# Designing a minibinder against a Gemmataceae DinB family protein

How does a small helical protein grip a surface that mixes exposed hydrocarbon with charges of both signs? This site, on a DinB family protein from Gemmataceae, sets nonpolar side chains among carboxylates and arginines, and covering a charge without giving it a partner can be costly. All structures here are predicted, and every binding outcome is computed from them rather than measured.

Target sequence: MSRLSEALEQLDFARRYTTERLDTIAPHEWFVIPPGSSSHIAWQVGHIAVAEYRLCLERLRGRTEADELLIPFDFLQQFGRMSTAQPPGRYSAADIREIFQAVHERILRELPAYPDADLDLPPLTPHPLCTSRIACLRYAPLHEMLHCGQIGLLRRMLGHPPLW

Starting binder, 86 residues: MTLEEVIAAAQAEADKIDDPKDRESADALIRAMKAEAELGEDDRPIVKAAIRHMGGLEEEAEGESRELLTRIVGLLAALLAELESQ

Folding the sequences together gives this model.
């Protein structure tokens, strides 16, 4: 199994873990900031989508004009690293979930053809933790699992039972 | 109508938008639709994504820009209904 295939399997593992935690949350709960928290489900999911896009696509092959349909620039700004959880606005819970899914599906469709030799090159834009493109791919599922832990906490603060 | 015909009609409406920010946003989405059409095998995901993002622009737009964006969303919705009826 190639290092690329292994990285994509880890992305799928993280995604299944996140999806399982989202499936029991009502759409209106996505924008609730529980007392004692500074975040909500919508921000966590949108942020995972932004990070996955940037780590797995943008840093490997750049942003294309077609990517505006996949994940609009406004979405990247609203859910990016330096952003904060916002009240309901342009993006509904359903919109966020569809972008979250679409980015992941695009990665799984596009990356199998990515040249193995290029994985050793630096990311197209610097990342503080990733010095190669393969490092970006390996980091993306770890980043998702970190935020999935935050989703788990938010679920409990909203009154949902732990999944395990 | 075909996706190419809808894109051309949407561009004609977007060209009438006088607010420069709304026009640039609509133009970017139309360019993205053209780019996806060249790559894609299925028009339905393209049209669904376009409705989502153009609808968001429409909700935030005012006056004439909103009316023109409503027409663009209408063109896209009609095409999606046709594609889904197959």
């Amino acid at each position: 199994m190639s290092r690329l295939s292994e990285a994509l399997e880890q992305l799928d593992f993280a995604r299944r873990y996140t999806t399982e935690r989202l499936d029991t949350i009502a759409p209106h709960e996505w924008f609730v900031i529980p007392p004692g928290s500074s975040s909500h489900i919508a921000w966590q999911v949108g942020h995972i989508a932004v990070a996955e896009y940037r780590l797995c696509l943008e840093r490997l092959r750049g942003r294309t004009e077609a990517d505006e349909l996949l994940i609009p620039f406004d979405f990247l700004q609203q859910f990016g690293r330096m952003s904060t959880a916002q009240p309901p606005g342009r993006y509904s819970a359903a919109d966020i979930r569809e972008i979250f899914q679409a980015v992941h599906e695009r990665i799984l469709r596009e990356l199998p053809a990515y040249p193995d030799a290029d994985l050793d090159l630096p990311p197209l834009t610097p990342h503080p933790l990733c010095t190669s493109r393969i490092a970006c791919l390996r980091y993306a599922p770890l980043h998702e699992m970190l935020h999935c832990g935050q989703i788990g906490l938010l679920r409990r603060m909203l009154g949902h039972p732990p999944l395990w | 109508m075909t996706l190419e015909e809808v894109i051309a009609a949407a561009q004609a409406e977007a060209d009438k938008i006088d607010d420069p920010k709304d026009r640039e946003s609509a133009d970017a989405l139309i360019r993205a639709m053209k780019a996806e059409a060249e790559l894609g095998e299925d028009d339905r995901p393209i049209v669904k994504a376009a409705i989502r993002h153009m609808g968001g622009l429409e909700e935030e737009a005012e006056g004439e820009s909103r009316e023109l964006l409503t027409r663009i969303v209408g063109l896209l919705a009609a095409l999606l209904a046709e594609l889904e009826s197959q």

Initially, the binder's helix 2 lies along the target's Glu65, Ala66, Glu68 and Leu69, while helix 3 meets the target's Leu69, Pro72, Arg90, Asp95, Glu98 and Ile99. Each step mutates the binder and is compared with the parent sequence, the best design so far.

## Step 1: Ser25Arg

Ser25, in helix 2, has no lasting contact with the target. Replacing it with arginine is predicted to strengthen binding greatly, and the mutation is kept. Arg25 forms a salt bridge with the target's Asp74. Reaching a carboxylate that serine could not apparently outweighs any repulsion from the target's nearby Arg90.

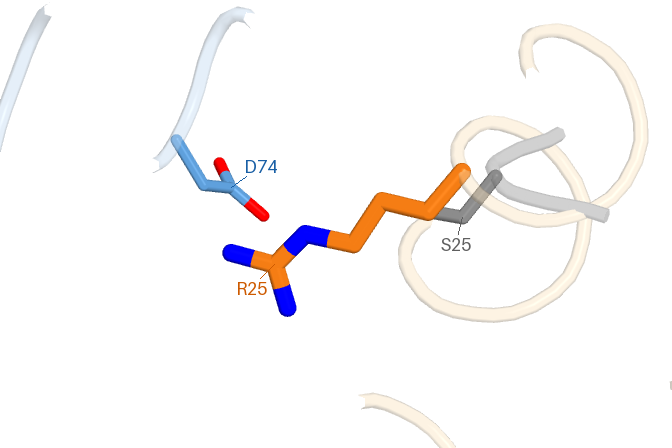
Ser25Arg beside the target's Asp74, with the old side chain in gray, the new one in orange and target residues in blue. Each close-up shows one of several predicted models, with close polar atoms joined by dashes; some don't hold up in repeat predictions, and the text doesn't count them.

## Step 2: Arg25Lys

Lysine replaces the arginine that pairs with the target's Asp74. Computed binding is essentially unchanged, so the parent sequence retains Arg25. Lys25 makes the same salt bridge, suggesting that a long, positive side chain matters more than the guanidinium group itself.

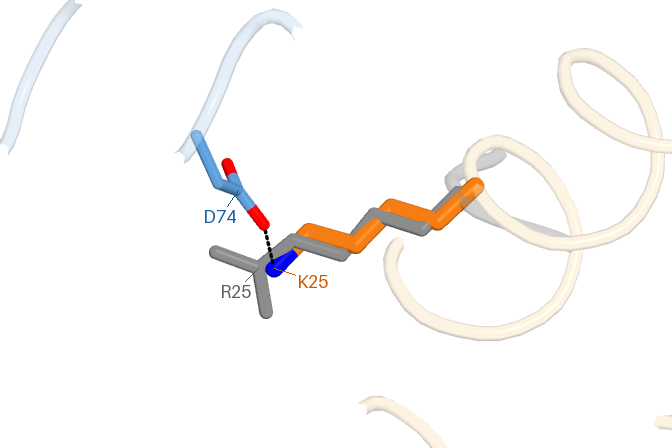
Arg25Lys with the target's Asp74.

## Step 3: Ile46Gln/Glu60Ile

In helix 3, Ile46 rests against the target's Leu69 and Glu60 against its Arg90. Computed binding goes down sharply, and both mutations are dropped. Ile60 still meets Arg90, but Gln46 only grazes Leu69, and the binder's Glu36 loses the target's Ala66. Thinner nonpolar cover for Leu69 is a plausible cause, though the mutations are not tested separately.

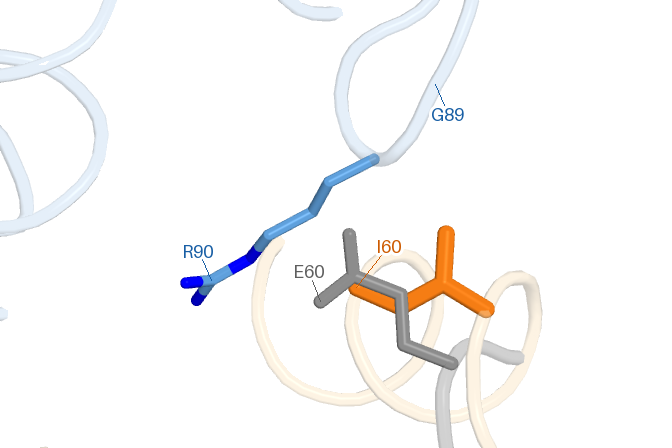
Glu60Ile with the target's Gly89 and Arg90.

## Step 4: Ala28His/Arg52His

Ala28 in helix 2 touches the target's Glu68, while Arg52 in helix 3 forms salt bridges with the target's Asp95 and Glu98. The pair is predicted to weaken binding severely and is discarded. The model cannot place this binder reliably, leaving no contacts to interpret. Histidine, shorter and mostly neutral, may be a poor substitute for arginine between two carboxylates.

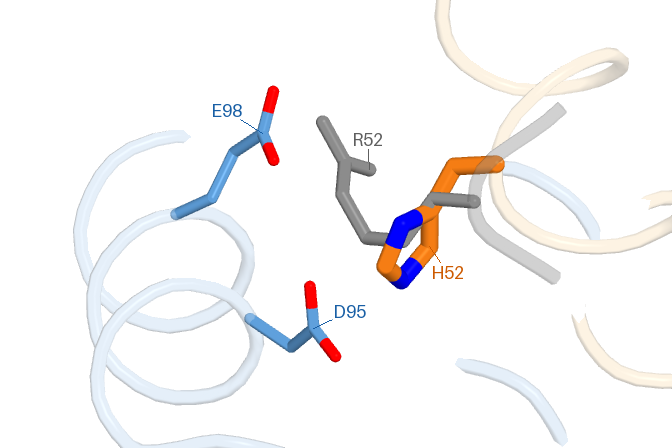
Arg52His with the target's Asp95 and Glu98.

## Step 5: Arg25Asp/Glu82Asp

Arg25 pairs with the target's Asp74, whereas Glu82 in helix 4 has no persistent target contact. Computed binding goes down a long way, and the parent sequence stands. Neither aspartate engages the target. Losing the Asp74 salt bridge is the likelier cause, and a new one between the binder's Glu41 and the target's Arg109 does not compensate.

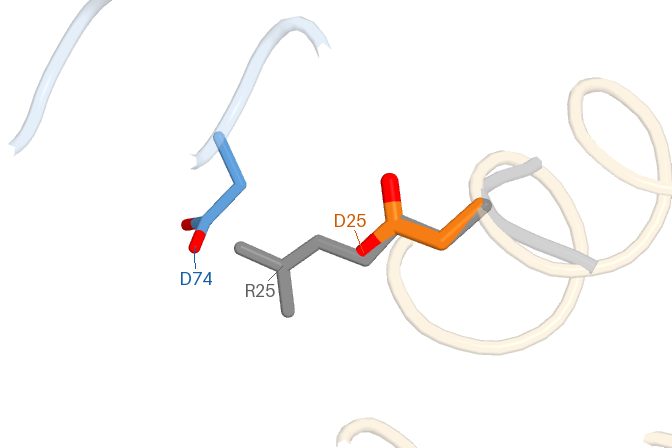
Arg25Asp with the target's Asp74.

## Step 6: Ala28Arg/Glu36Ser

Ala28 contacts the target's Glu68. Further along helix 2, Glu36 lies against the target's Ala66 and Leu69 and pairs with its Arg106. This combination is predicted to strengthen binding and becomes the parent sequence.

Arg28 forms salt bridges with the target's Glu68 and Asp74 and leans on its Phe73. Ser36 hardly reaches Ala66 or Leu69, but the binder's Glu41 takes over the pairing with Arg106. The added charge pairs probably help, although neither mutation can be credited alone.

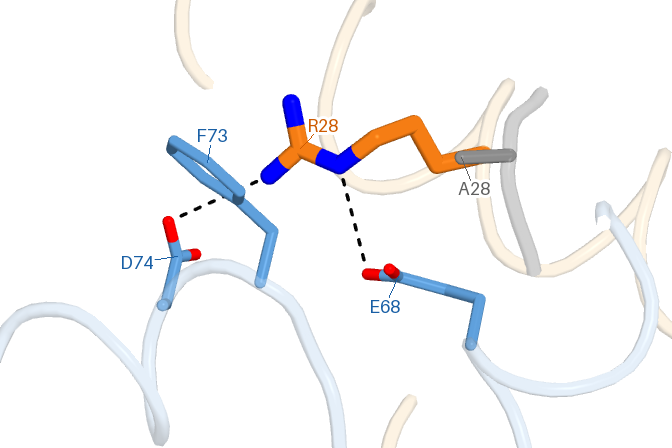
Ala28Arg with the target's Glu68, Phe73 and Asp74.

## Step 7: Ala32Asn

Ala32 in helix 2 nestles among the target's Ala66, Glu68 and Leu69. Asparagine here is predicted to weaken binding drastically, so alanine stays. No dependable bound structure emerges. A space that fits a methyl group probably cannot take a larger, polar amide.

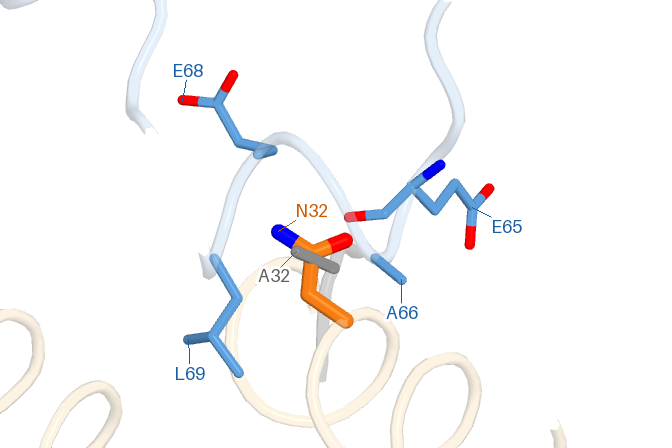
Ala32Asn with the target's Glu65, Ala66, Glu68 and Leu69.

## Step 8: Arg25Thr/Arg52Gln

Arg25 and Arg52 pair with the target's Asp74 and Glu98, respectively. With both replaced, computed binding goes down steeply, and the variant is set aside. Thr25 only brushes Asp74 and the target's Arg90, while Gln52 hydrogen-bonds to Glu98. One neutral hydrogen bond seems a poor exchange for two salt bridges.

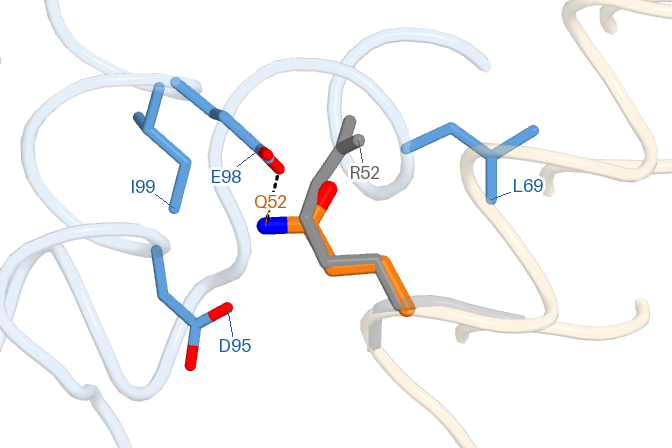
Arg52Gln with the target's Leu69, Asp95, Glu98 and Ile99.

## Step 9: Met33Arg/Ser36His

In helix 2, Met33 covers the target's Leu69, and Ser36 skims both that leucine and the target's Ala66. The mutations are predicted to weaken binding greatly and are not kept. The binder's placement becomes uncertain. A charge against leucine or a bulky ring at position 36 could each be responsible.

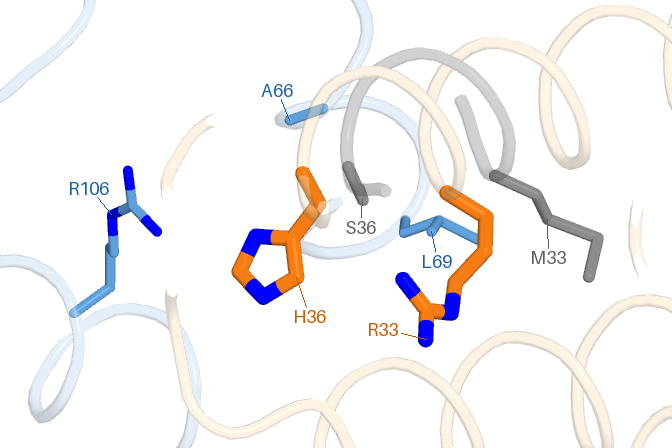
Met33Arg and Ser36His with the target's Ala66, Leu69 and Arg106.

## Step 10: Arg25Gln/Arg28His

These two arginines hold the target's Asp74, and Arg28 also engages its Glu68 and Phe73. Computed binding goes down heavily, so both arginines remain. Gln25 finds no stable partner, and His28 touches Glu68 without a salt bridge. The binder's Leu29 and Ala32 also lose contacts, suggesting that the charges help seat helix 2.

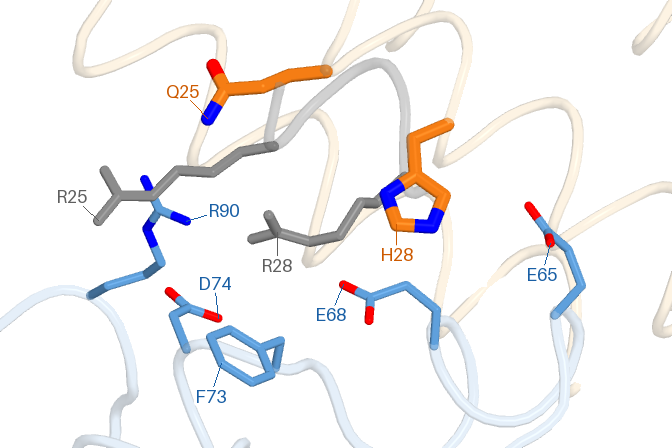
Arg25Gln and Arg28His with the target's Glu65, Glu68, Phe73, Asp74 and Arg90.

## Step 11: Arg28His/Ala35Thr

Arg28 spans the target's Glu68, Phe73 and Asp74, while Ala35 in helix 2 sits against the target's Glu65 and Ala66. The change is predicted to weaken binding by a wide margin and is dropped. The model settles on no trustworthy complex. Lost charge at position 28 may combine with crowding from the branched threonine.

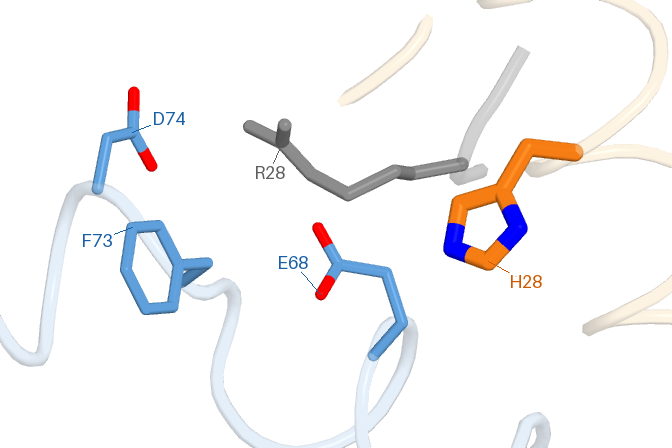
Arg28His with the target's Glu68, Phe73 and Asp74.

## Step 12: Ser36Asn/Glu60Val

Ser36 has only marginal contact with the target's Ala66 and Leu69, and Glu60 lies against its Arg90. Computed binding goes up, and both mutations enter the parent sequence.

Asn36 now fits against Ala66 and Leu69 and hydrogen-bonds to the Ala66 backbone. Val60 contacts the target's loop at both Gly89 and Arg90. Either closer fit could account for the gain.

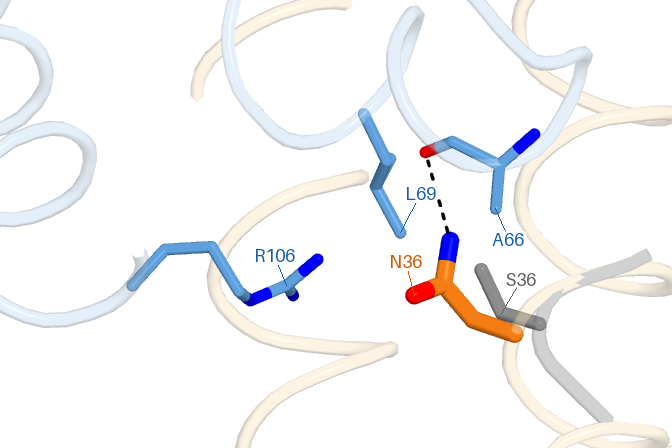
Ser36Asn with the target's Ala66, Leu69 and Arg106.

## Step 13: His53Thr

His53 in helix 3 contacts the target's Leu69, Pro72 and Ile99 and hydrogen-bonds to the Leu69 backbone. Threonine is predicted to weaken binding strongly, so histidine stays. Thr53 scarcely reaches the target, and the binder's Arg28 loses both salt bridges. Threonine is probably too short to fill this nonpolar patch, loosening the fit elsewhere.

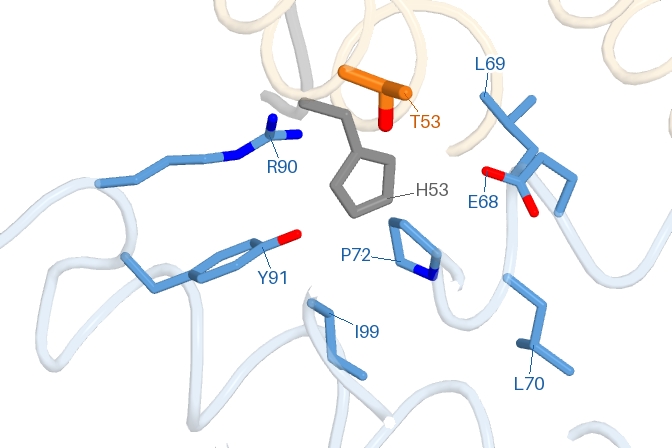
His53Thr with target residues including Leu69, Pro72, Arg90 and Ile99.

## Step 14: His53Leu

Leucine now replaces the histidine that meets the target's Leu69, Pro72 and Ile99. Computed binding holds about level, and the parent sequence is unchanged. Leu53 lies against Leu69 and Pro72 without the backbone hydrogen bond. Taken with threonine, this suggests that filling the space matters more than that bond.

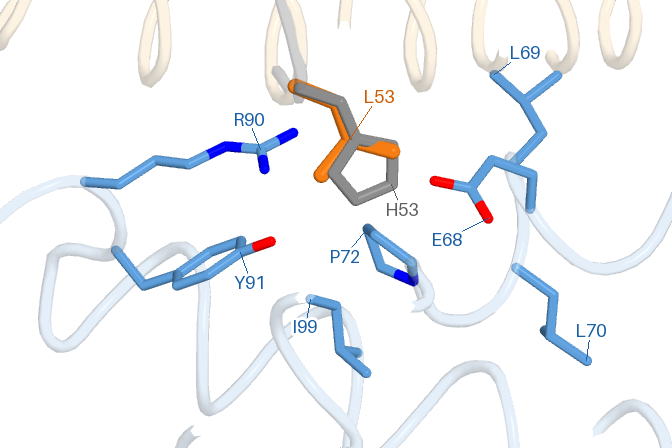
His53Leu with target residues including Leu69, Pro72, Arg90 and Ile99.

## Step 15: Ala49Trp/Arg52Lys

In helix 3, Ala49 touches the target's Leu69, and Arg52 lies along its Asp95 and Glu98. Computed binding goes down sharply, and neither mutation is kept.

Locally the contacts look favorable. Trp49 meets the target's Glu68 and Leu69 and hydrogen-bonds to the Leu69 backbone, while Lys52 pairs with both Asp95 and Glu98. However, the binder's Arg25 loses the target's Asp74. The large indole may shift the binder, though its effect is not isolated.

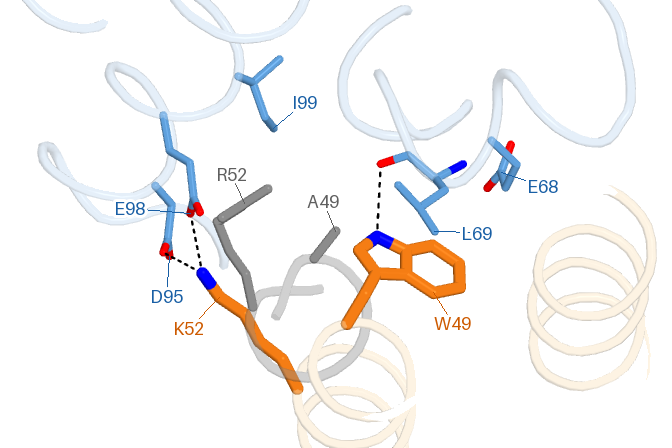
Ala49Trp and Arg52Lys with the target's Glu68, Leu69, Asp95, Glu98 and Ile99.

## The resulting design

The best design comes from step 12 and carries Ser25Arg/Ala28Arg/Glu36Asn/Glu60Val. Its interface is modelled with confidence, and it is predicted to bind far more strongly than the starting binder.

Final sequence: MTLEEVIAAAQAEADKIDDPKDRERADRLIRAMKANAELGEDDRPIVKAAIRHMGGLEEVAEGESRELLTRIVGLLAALLAELESQ

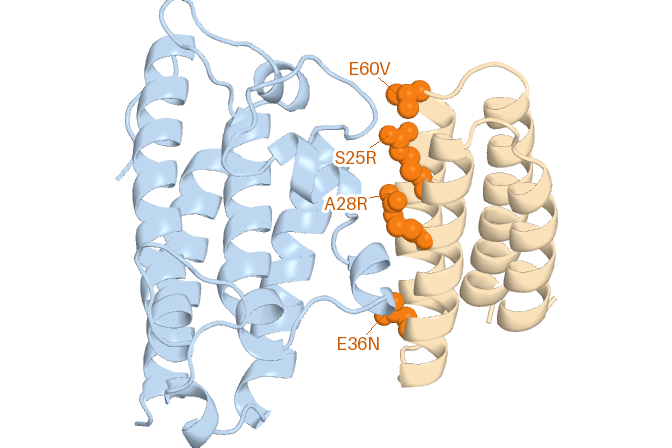
The final complex, with the target in pale blue, the binder in pale orange and side chains that differ from the start as orange spheres.

## What this target wants from a binder

The predictions favor a snug, largely nonpolar cradle for the target's Leu69, built from the binder's Ala32, Met33, Ile46 and Ala49. Beside it, binder position 53 needs enough bulk to reach the target's Leu69 and Pro72, which histidine or leucine supplies.

Around this core, they favor long, positive binder side chains facing the target's acids: arginine or lysine at 25 for Asp74, and arginine at 28 for Glu68 and Asp74. The binder's Arg31 pairs with the target's Glu65, and Arg52 lies along its Asp95 and Glu98. Asn36 and Val60, favored as a pair, fit against the target's Ala66 and its Gly89–Arg90 loop.

The clearest things to avoid are asparagine at binder position 32 and threonine at 53. Evidence from paired mutations also argues against removing the positive charge at 25, 28 or 52, putting polar side chains at 33 or 46, and enlarging 35 or 49.